# Fitting a nanobody to Cmr5

A methionine on a helix of Cmr5 sits among the hydrophobic side chains of a nanobody, with a phenylalanine and several asparagines nearby. What does such a surface want from a partner? Our target is this type III-B CRISPR-associated protein, from Pseudomonadota.

Target sequence: MSNQTIAQQRAKHALQVVCGAKEYKEKSFCEYKRDEQKKLNSYIANLGPMILMNGLGQAAAFYRSNNNKEHKEVYEALADWLSQPGRPYAGSKDLMNAITSSSAAEYRLAQMEALAYLDWLKKFGKAFLIREEDSAPETAEAIEEGDK

Starting nanobody: QVQLQESGGGLVQAGGSLRLSCAASGHTFSRLSVGWFRQAPGKEREFVGAINWSDGSTSYADSVKDRFTISRDNAKNTVYLEMNNLKPEDTAVYYCAAVVIYTRGDGYEEPTVYWGQGTQVTVSS

A model of the two together, with the target as the first chain:
């Protein structure tokens, strides 16, 4: 039995992705450059609605097939979560392979879990990442802050 | 750029009916799906239903299944939400959303979600 609820584990993973100091990958999302963080936030916010309207498989395929780095990062965060122990695609190395090879019941569970996870990812993205509405910096500050 | 405009909201008695419209305008894009979401005061935005633009298939949240119907009019570039047997818990701002594929100048396809401004539906008891 886990020491944490699924909801707590979901939130922990999402926080590590957004701002986890190398706990998820070498670079968390909040270490990306400002314009990259804006894209990540937008793509996180769009993925849940896209899953609801088009389904997990199609939404994941759109994010995976796009050569844009930020779409791929969001895809990989979701894939990593869904492959965790006790998750619908536990042990899977690739989300698209898992989606195409799993049962309908596993797919439905994965879709529900993806939506729950993305809700946390979106909340942390809003809390820790640069957003479009925050993106109009004064010229001098933007030039001098060249960072992540 | 696609712009979405909802209309048809208003005040209605419980048990009544209402039809919302979502008209799309702007640049021509490949449209994949159009859907409806709603947000009640103090609650998170929730999915209501969607229609796949290519084959017309629909899906609905359990809470509105059998009471709400989504349809489309391709010639008017419009999607409708028919709401029947309305209940006080259906009170919310209703938003239209569209999933489209935008082809960028470099040839890459970018999936995008556009949102309308919302229309208020109030169901009195």
């Amino acid at each position: 039995m886990s020491n944490q609820t699924i909801a707590q584990q979901r939130a922990k993973h999402a926080l590590q992705v957004v701002c986890g100091a190398k706990e998820y990958k070498e670079k968390s999302f909040c270490e990306y450059k400002r314009d990259e963080q804006k894209k990540l936030n937008s793509y996180i916010a769009n993925l849940g609605p896209m899953i609801l309207m088009n389904g997990l498989g199609q939404a994941a395929a759109f994010y995976r097939s796009n050569n844009n780095k930020e779409h791929k990062e969001v895809y990989e965060a979701l894939a990593d979560w869904l492959s965790q122990p006790g998750r619908p695609y536990a042990g899977s190395k690739d989300l698209m392979n898992a989606i195409t090879s799993s049962s309908a019941a596993e797919y439905r569970l994965a879709q529900m879990e993806a939506l729950a996870y993305l809700d946390w990812l979106k909340k942390f993205g809003k809390a820790f990442l640069i957003r479009e509405e925050d993106s109009a910096p004064e010229t001098a500050e933007a030039i001098e802050e060249g960072d992540k | 750029q696609v712009q979405l405009q909802e209309s048809g909201g208003g005040l209605v008695q419980a048990g009544g009916s209402l039809r919302l419209s979502c008209a799309a305008s702007g640049h021509t894009f490949s449209r994949l799906s159009v859907g409806w979401f709603r947000q009640a005061p103090g609650k998170e935005r929730e999915f209501v239903g969607a229609i796949n633009w290519s084959d017309g298939s629909t899906s609905y949240a359990d809470s509105v299944k059998d009471r709400f119907t989504i349809s489309r009019d391709n010639a008017k570039n419009t999607v409708y939400l028919e709401m029947n047997n309305l209940k006080p818990e259906d009170t919310a701002v209703y938003y239209c959303a569209a999933v489209v594929i935008y082809t960028r100048g470099d040839g890459y396809e970018e999936p995008t979600v556009y949102w309308g401004q919302g229309t208020q539906v109030t169901v009195s008891s």

All structures and binding outcomes here are computed, and none is measured. Numbering runs sequentially along each chain, not by an antibody scheme. Each step alters the template, the best nanobody so far. Substituted residues are always the binder's, and the partners they touch are the target's.

## Leu32→Ile

Leu32, in CDR1, rests against the target's Phe62. What does moving its branch point do? The result is a better predicted binder and becomes the template. Ile32 keeps Phe62 as the pose shifts; binder Tyr108 gains Asn68, while binder Ser33 leaves Met53. The stiffer side chain may seat the loop more favorably.

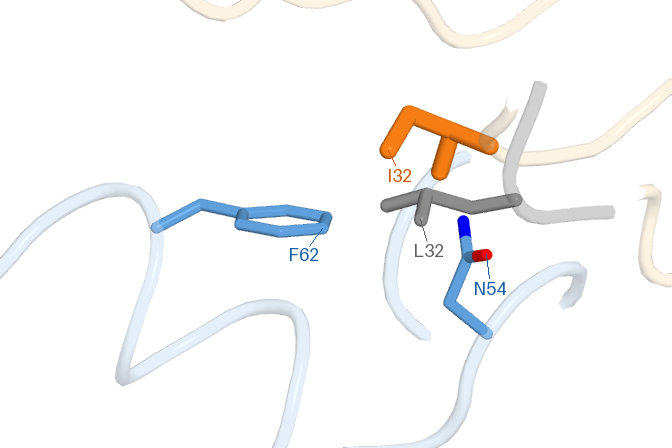
Leu32→Ile near Asn54 and Phe62, with the old side chain gray, the new one orange and target residues blue. Only one of the repeated predictions is pictured each time, with dashes for its possible hydrogen bonds; the text follows the consensus of the predictions, so the two can differ.

## Ile32→Phe/Ser33→Asp/Ala50→Tyr/Tyr108→Arg

Ile32 touches Phe62, Ser33 hydrogen-bonds to Asn54, Ala50 in CDR2 meets Met53, and Tyr108 in CDR3 lies along Asn66, Asn67 and Asn68. How do two rings and two charges fare here? By the model, this variant is far less likely to bind. No reliable pose emerges; crowding is plausible, but no single substitution can be blamed.

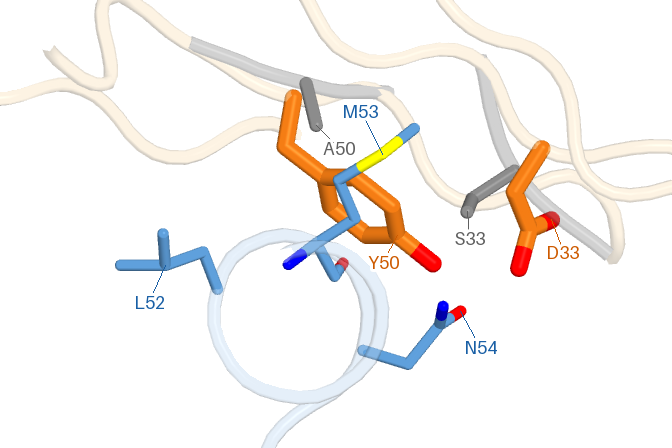
Ala50→Tyr and Ser33→Asp near Leu52, Met53 and Asn54, laid onto the template's pose.

## Ile32→Val/Ser33→Arg

What if the Phe62 contact shrinks while the Asn54 partner grows? We get a much poorer predicted binder, with no dependable placement. Valine may fall short, or arginine may not fit where serine does.

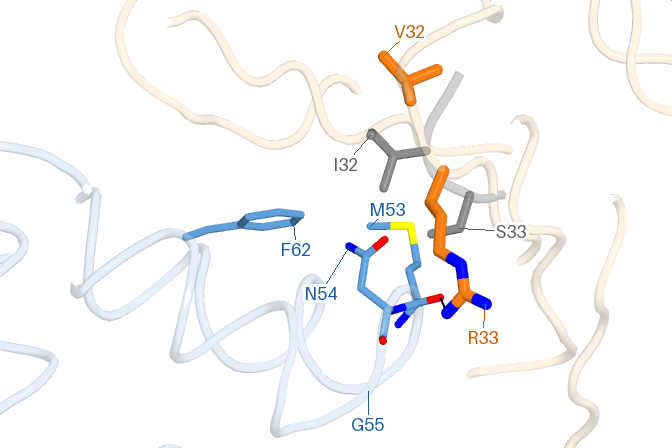
Ile32→Val and Ser33→Arg beside Met53, Asn54 and Phe62.

## Glu110→Asp/Val113→Ile

In CDR3, Glu110 hydrogen-bonds to Tyr43, and Val113 touches Asn46 and Met50. What comes of shortening one and lengthening the other? Predicted binding is about unchanged, so the template stays. Asp110 bonds to Asn66 instead, and Ile113 keeps valine's partners. The shifted pose sheds contacts with Leu52, Asn68 and, from binder Glu109, Asn66, perhaps offsetting any gain.

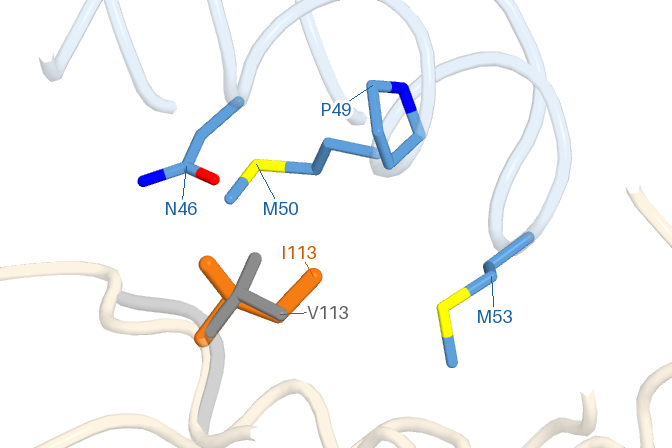
Val113→Ile near Asn46 and Met50, with the old binder laid onto the new pose.

## Tyr108→Pro

Tyr108 lies against the target's loop from Asn66 to Asn68, hydrogen-bonding at both ends. How does proline compare? The model finds it less likely to bind. Pro108 has no lasting contact, the pose moves, and binder Ile32 and Phe47 lose Phe62 and Met53, respectively. Proline's short reach and constrained backbone probably disturb CDR3.

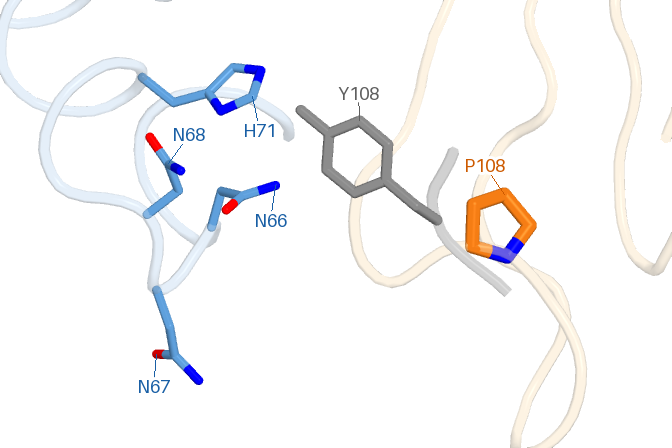
Tyr108→Pro beside Asn66, Asn67 and Asn68.

## Tyr108→His

And histidine against those same asparagines? It is about as good a predicted binder, and the template stands. His108 touches only Asn67, suggesting that tyrosine's hydrogen bonds are dispensable while some contact with the loop remains.

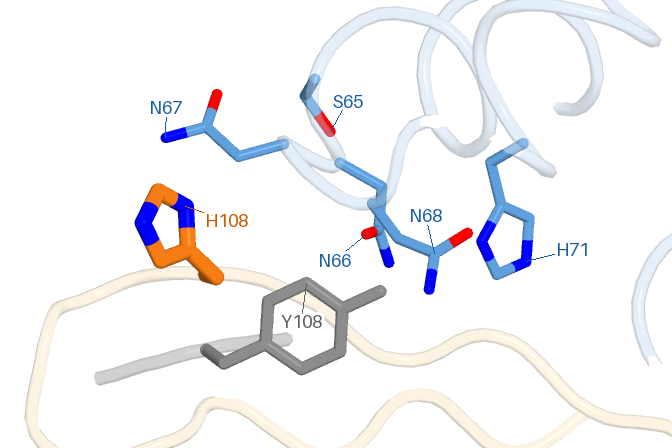
Tyr108→His beside Asn66, Asn67, Asn68 and His71.

## Ile101→Tyr/Glu110→Lys

Ile101 in CDR3 leans on Phe62, and Glu110 bonds to Tyr43. What follows from adding a ring and reversing a charge? Binding becomes far less likely, by the model, and no trustworthy pose is found. Tyrosine may crowd Phe62, and lysine cannot accept a hydrogen bond as glutamate does; either could matter.

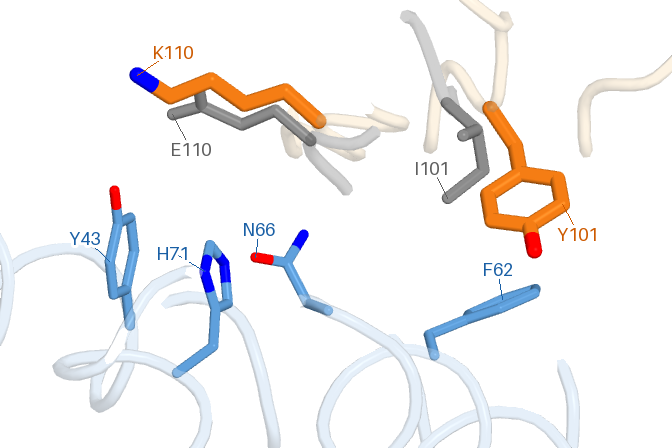
Ile101→Tyr and Glu110→Lys near Tyr43, Phe62 and Asn66, laid onto the template's pose.

## Ser33→Arg/Asn52→His

Ser33 bonds to Asn54, while Asn52 in CDR2 only grazes Gln58. What do larger polar groups do? They make a far poorer predicted binder whose position is uncertain. Arg33 recurs, which casts suspicion on its bulk or charge without clearing histidine.

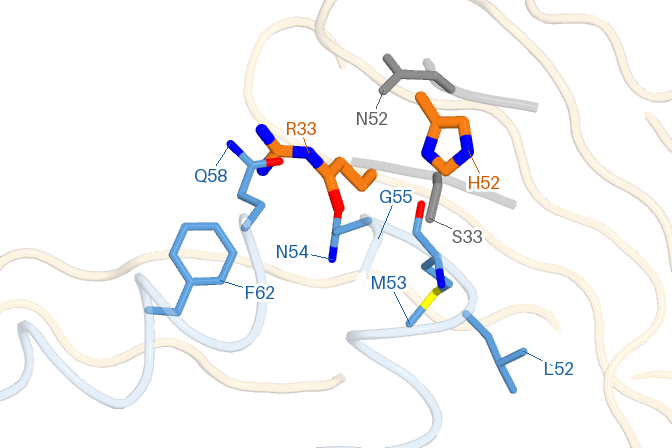
Ser33→Arg and Asn52→His near Met53, Asn54 and Gln58.

## Thr103→Asp/Tyr108→Asp/Pro111→Ser/Thr112→Phe

Within CDR3, Thr103 has no stable partner, Tyr108 lines the asparagine loop, Pro111 nestles against Met50, Phe62, Tyr63 and His71, and Thr112 brushes Asn46 and Met50. How does rewriting them play out? The model judges binding much less likely. Ser111 retains only Phe62, Asp108 skims the loop, and Asp103 and Phe112 hold nothing steadily. The pose shifts, bringing CDR2 onto Asn54 and Gln58, but binder Ile32 loses Phe62 and Val113 loses Met50. Lost hydrophobic packing probably outweighs the new contacts.

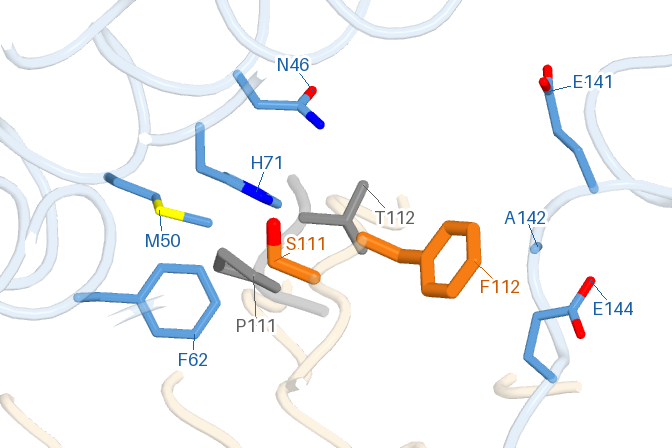
Pro111→Ser and Thr112→Phe near Asn46, Met50, Phe62 and His71.

## Asn52→Gln/Tyr108→Leu/Glu110→Asp/Val113→Ile

Asn52 grazes Gln58, Tyr108 lines the asparagine loop, Glu110 bonds to Tyr43, and Val113 meets Asn46 and Met50. What does this combination do? It is more likely to bind, by the model, and all four substitutions enter the template. Gln52 hydrogen-bonds to Asn54 and the backbone of Met53. Leu108 rests on Asn67, Asp110 brushes Asn66 and His71, and Ile113 keeps valine's partners, though binder Phe37 loses Leu52. Since Asp110 and Ile113 were neutral as a pair, glutamine's extra reach is an appealing explanation, but it is not isolated.

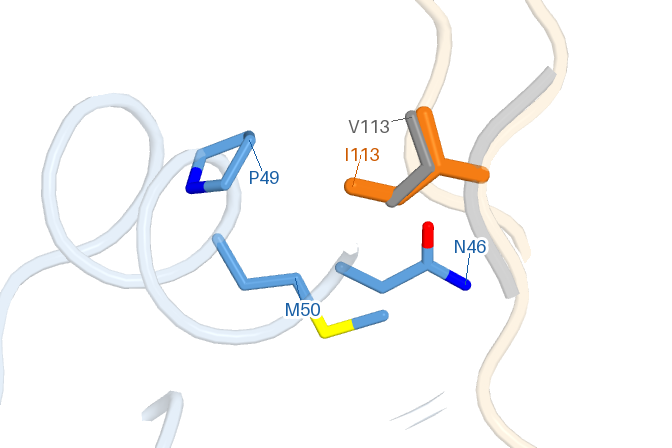
Val113→Ile near Asn46, Pro49 and Met50, with the old binder laid onto the new pose.

## Ser33→Arg/Ile101→Leu

Ser33 still bonds to Asn54, and Ile101 touches Phe62. How does arginine do alongside a change of isomer? This is a much poorer predicted binder, lacking a credible pose. With leucine so mild a change, arginine is the likelier cause.

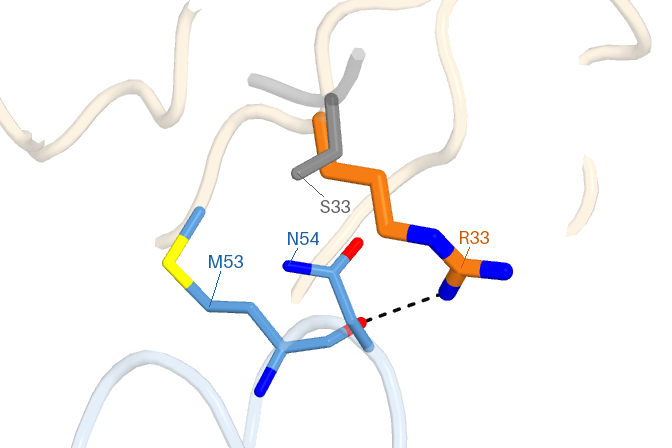
Ser33→Arg beside Met53 and Asn54.

## Arg31→Ile/Thr112→Ala

Arg31 in CDR1 has no consistent partner, and Thr112 just brushes Met50. Do such peripheral positions matter? The model rates this variant more likely to bind, making it the template. Neither new side chain holds the target, but the pose shifts and binder Asp110 settles against Asn66, hydrogen-bonding to Asn67's side chain and backbone. The benefit seems indirect, perhaps through loop shape.

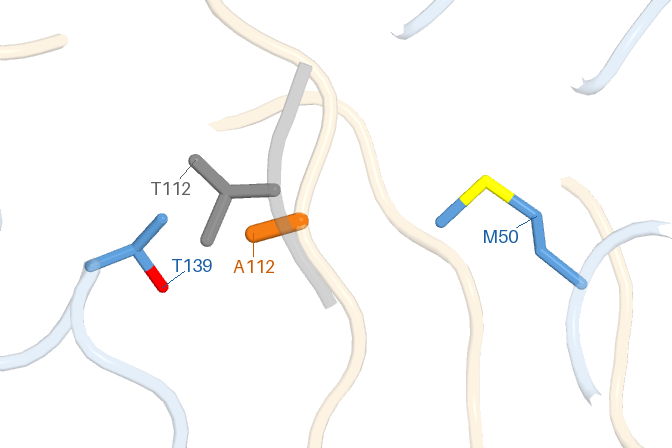
Thr112→Ala with Met50 and Thr139.

## Ser33→Gly/Ala98→Gly/Tyr102→His/Gly105→Ser

Ser33 bonds to Asn54; in CDR3, Ala98 grazes Met53, while Tyr102 and Gly105 have no regular contact. What happens when all four change? A far poorer predicted binder results. Gly33 scarcely reaches Asn54, and the other three hold nothing. In the altered pose, binder Ile101 and Pro111 gain packing, but Val99 loses Phe62 and Asp110 loosens its hold on the asparagines. The missing hydroxyl and added glycine flexibility may both contribute.

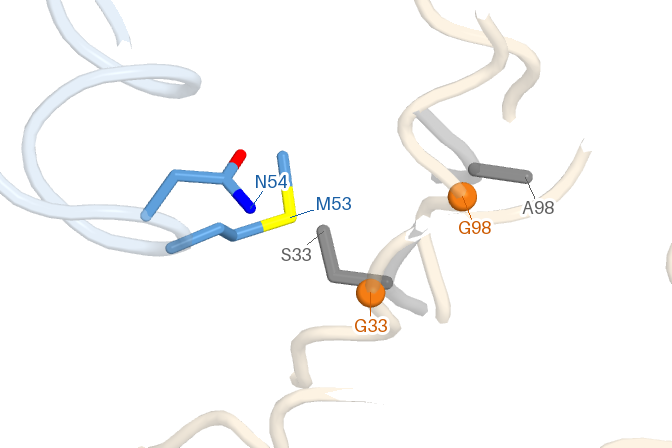
Ser33→Gly and Ala98→Gly near Met53 and Asn54.

## Ser33→Met/Gln52→Arg/Asp110→Glu/Ala112→Tyr

Ser33 and Gln52 both bond to Asn54, Gln52 also to Met53's backbone, and Asp110 to Asn67; Ala112 has no steady partner. What if every one grows? The variant is far less likely to bind, by the model, and has no convincing pose. Longer side chains plausibly disrupt these close polar contacts.

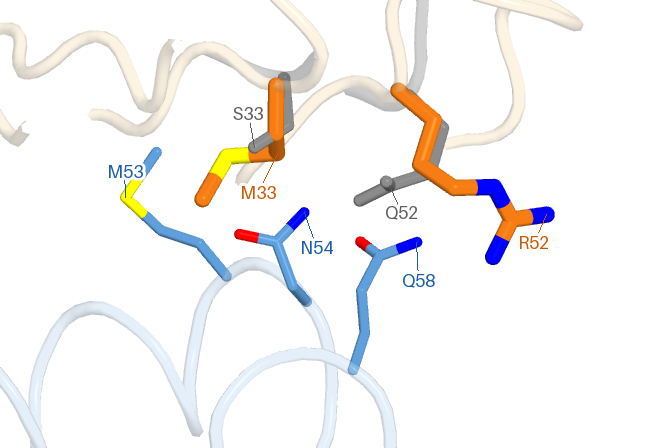
Gln52→Arg and Ser33→Met near Met53, Asn54 and Gln58, laid onto the template's pose.

## Gly105→Ala

Gly105 makes no persistent contact. What does a methyl group change? It leaves an essentially equal predicted binder, so the template stays. The pose shifts, but Ala105 also finds no partner, which may explain the indifference.

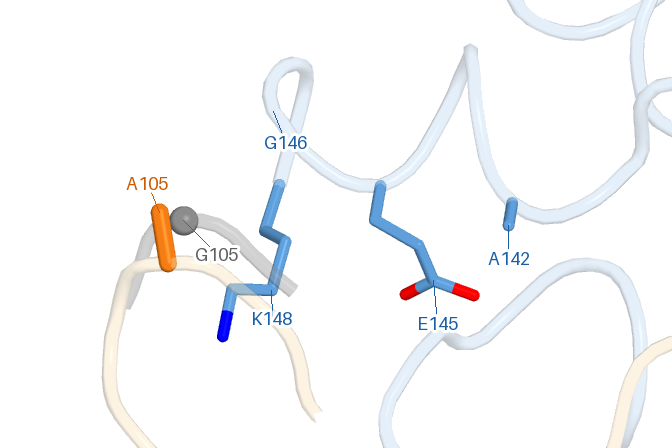
Gly105→Ala with Ala142, Glu145, Gly146 and Lys148.

## Ala50→Trp

Ala50 sits against Met53. How does a large ring serve there? By the model, binding is far less likely. Trp50 touches Met53 and hydrogen-bonds to Leu52's backbone, but binder Phe47 loses Met53 and Gln52 loses its bond to Asn54. The ring apparently displaces useful neighbors.

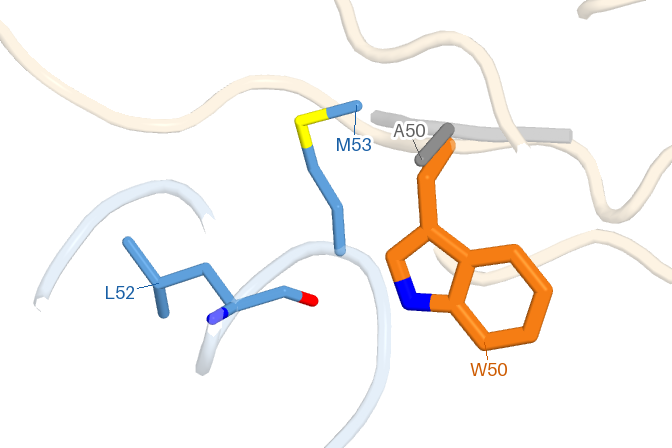
Ala50→Trp beside Leu52 and Met53.

## What does Cmr5 want?

The best design overall carries Arg31→Ile/Leu32→Ile/Asn52→Gln/Tyr108→Leu/Glu110→Asp/Thr112→Ala/Val113→Ile. It is a far better predicted binder than the start, with a confidently modelled interface.

Final nanobody: QVQLQESGGGLVQAGGSLRLSCAASGHTFSIISVGWFRQAPGKEREFVGAIQWSDGSTSYADSVKDRFTISRDNAKNTVYLEMNNLKPEDTAVYYCAAVVIYTRGDGLEDPAIYWGQGTQVTVSS

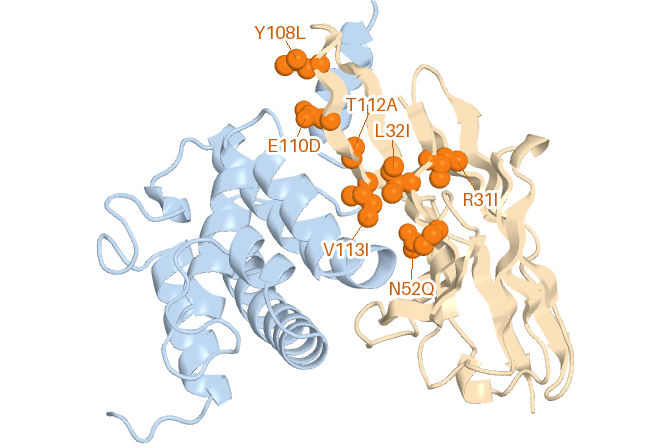
The whole final complex, target pale blue and binder pale orange, with side chains that differ from the start as orange spheres.

The predictions favor a snug hydrophobic cradle for the target's Met53, made from binder Phe37, Phe47, Val99 and the small Ala50 and Ala97. Binder Ile32, Val99 and Pro111 cover Phe62, while Ile113 meets Met50 and Trp115 meets Pro49.

Around that core, they favor well-placed polar groups: binder Ser33 and Gln52 for Asn54, Asp110 for Asn67, and Glu44 in a salt bridge with Lys122. Binder position 108 accommodates tyrosine, histidine or leucine, each reaching Asn67.

They disfavor tryptophan at binder position 50 and proline at 108. Every variant replacing Ser33 is also a far poorer predicted binder, so keeping serine is prudent, although it is never changed alone.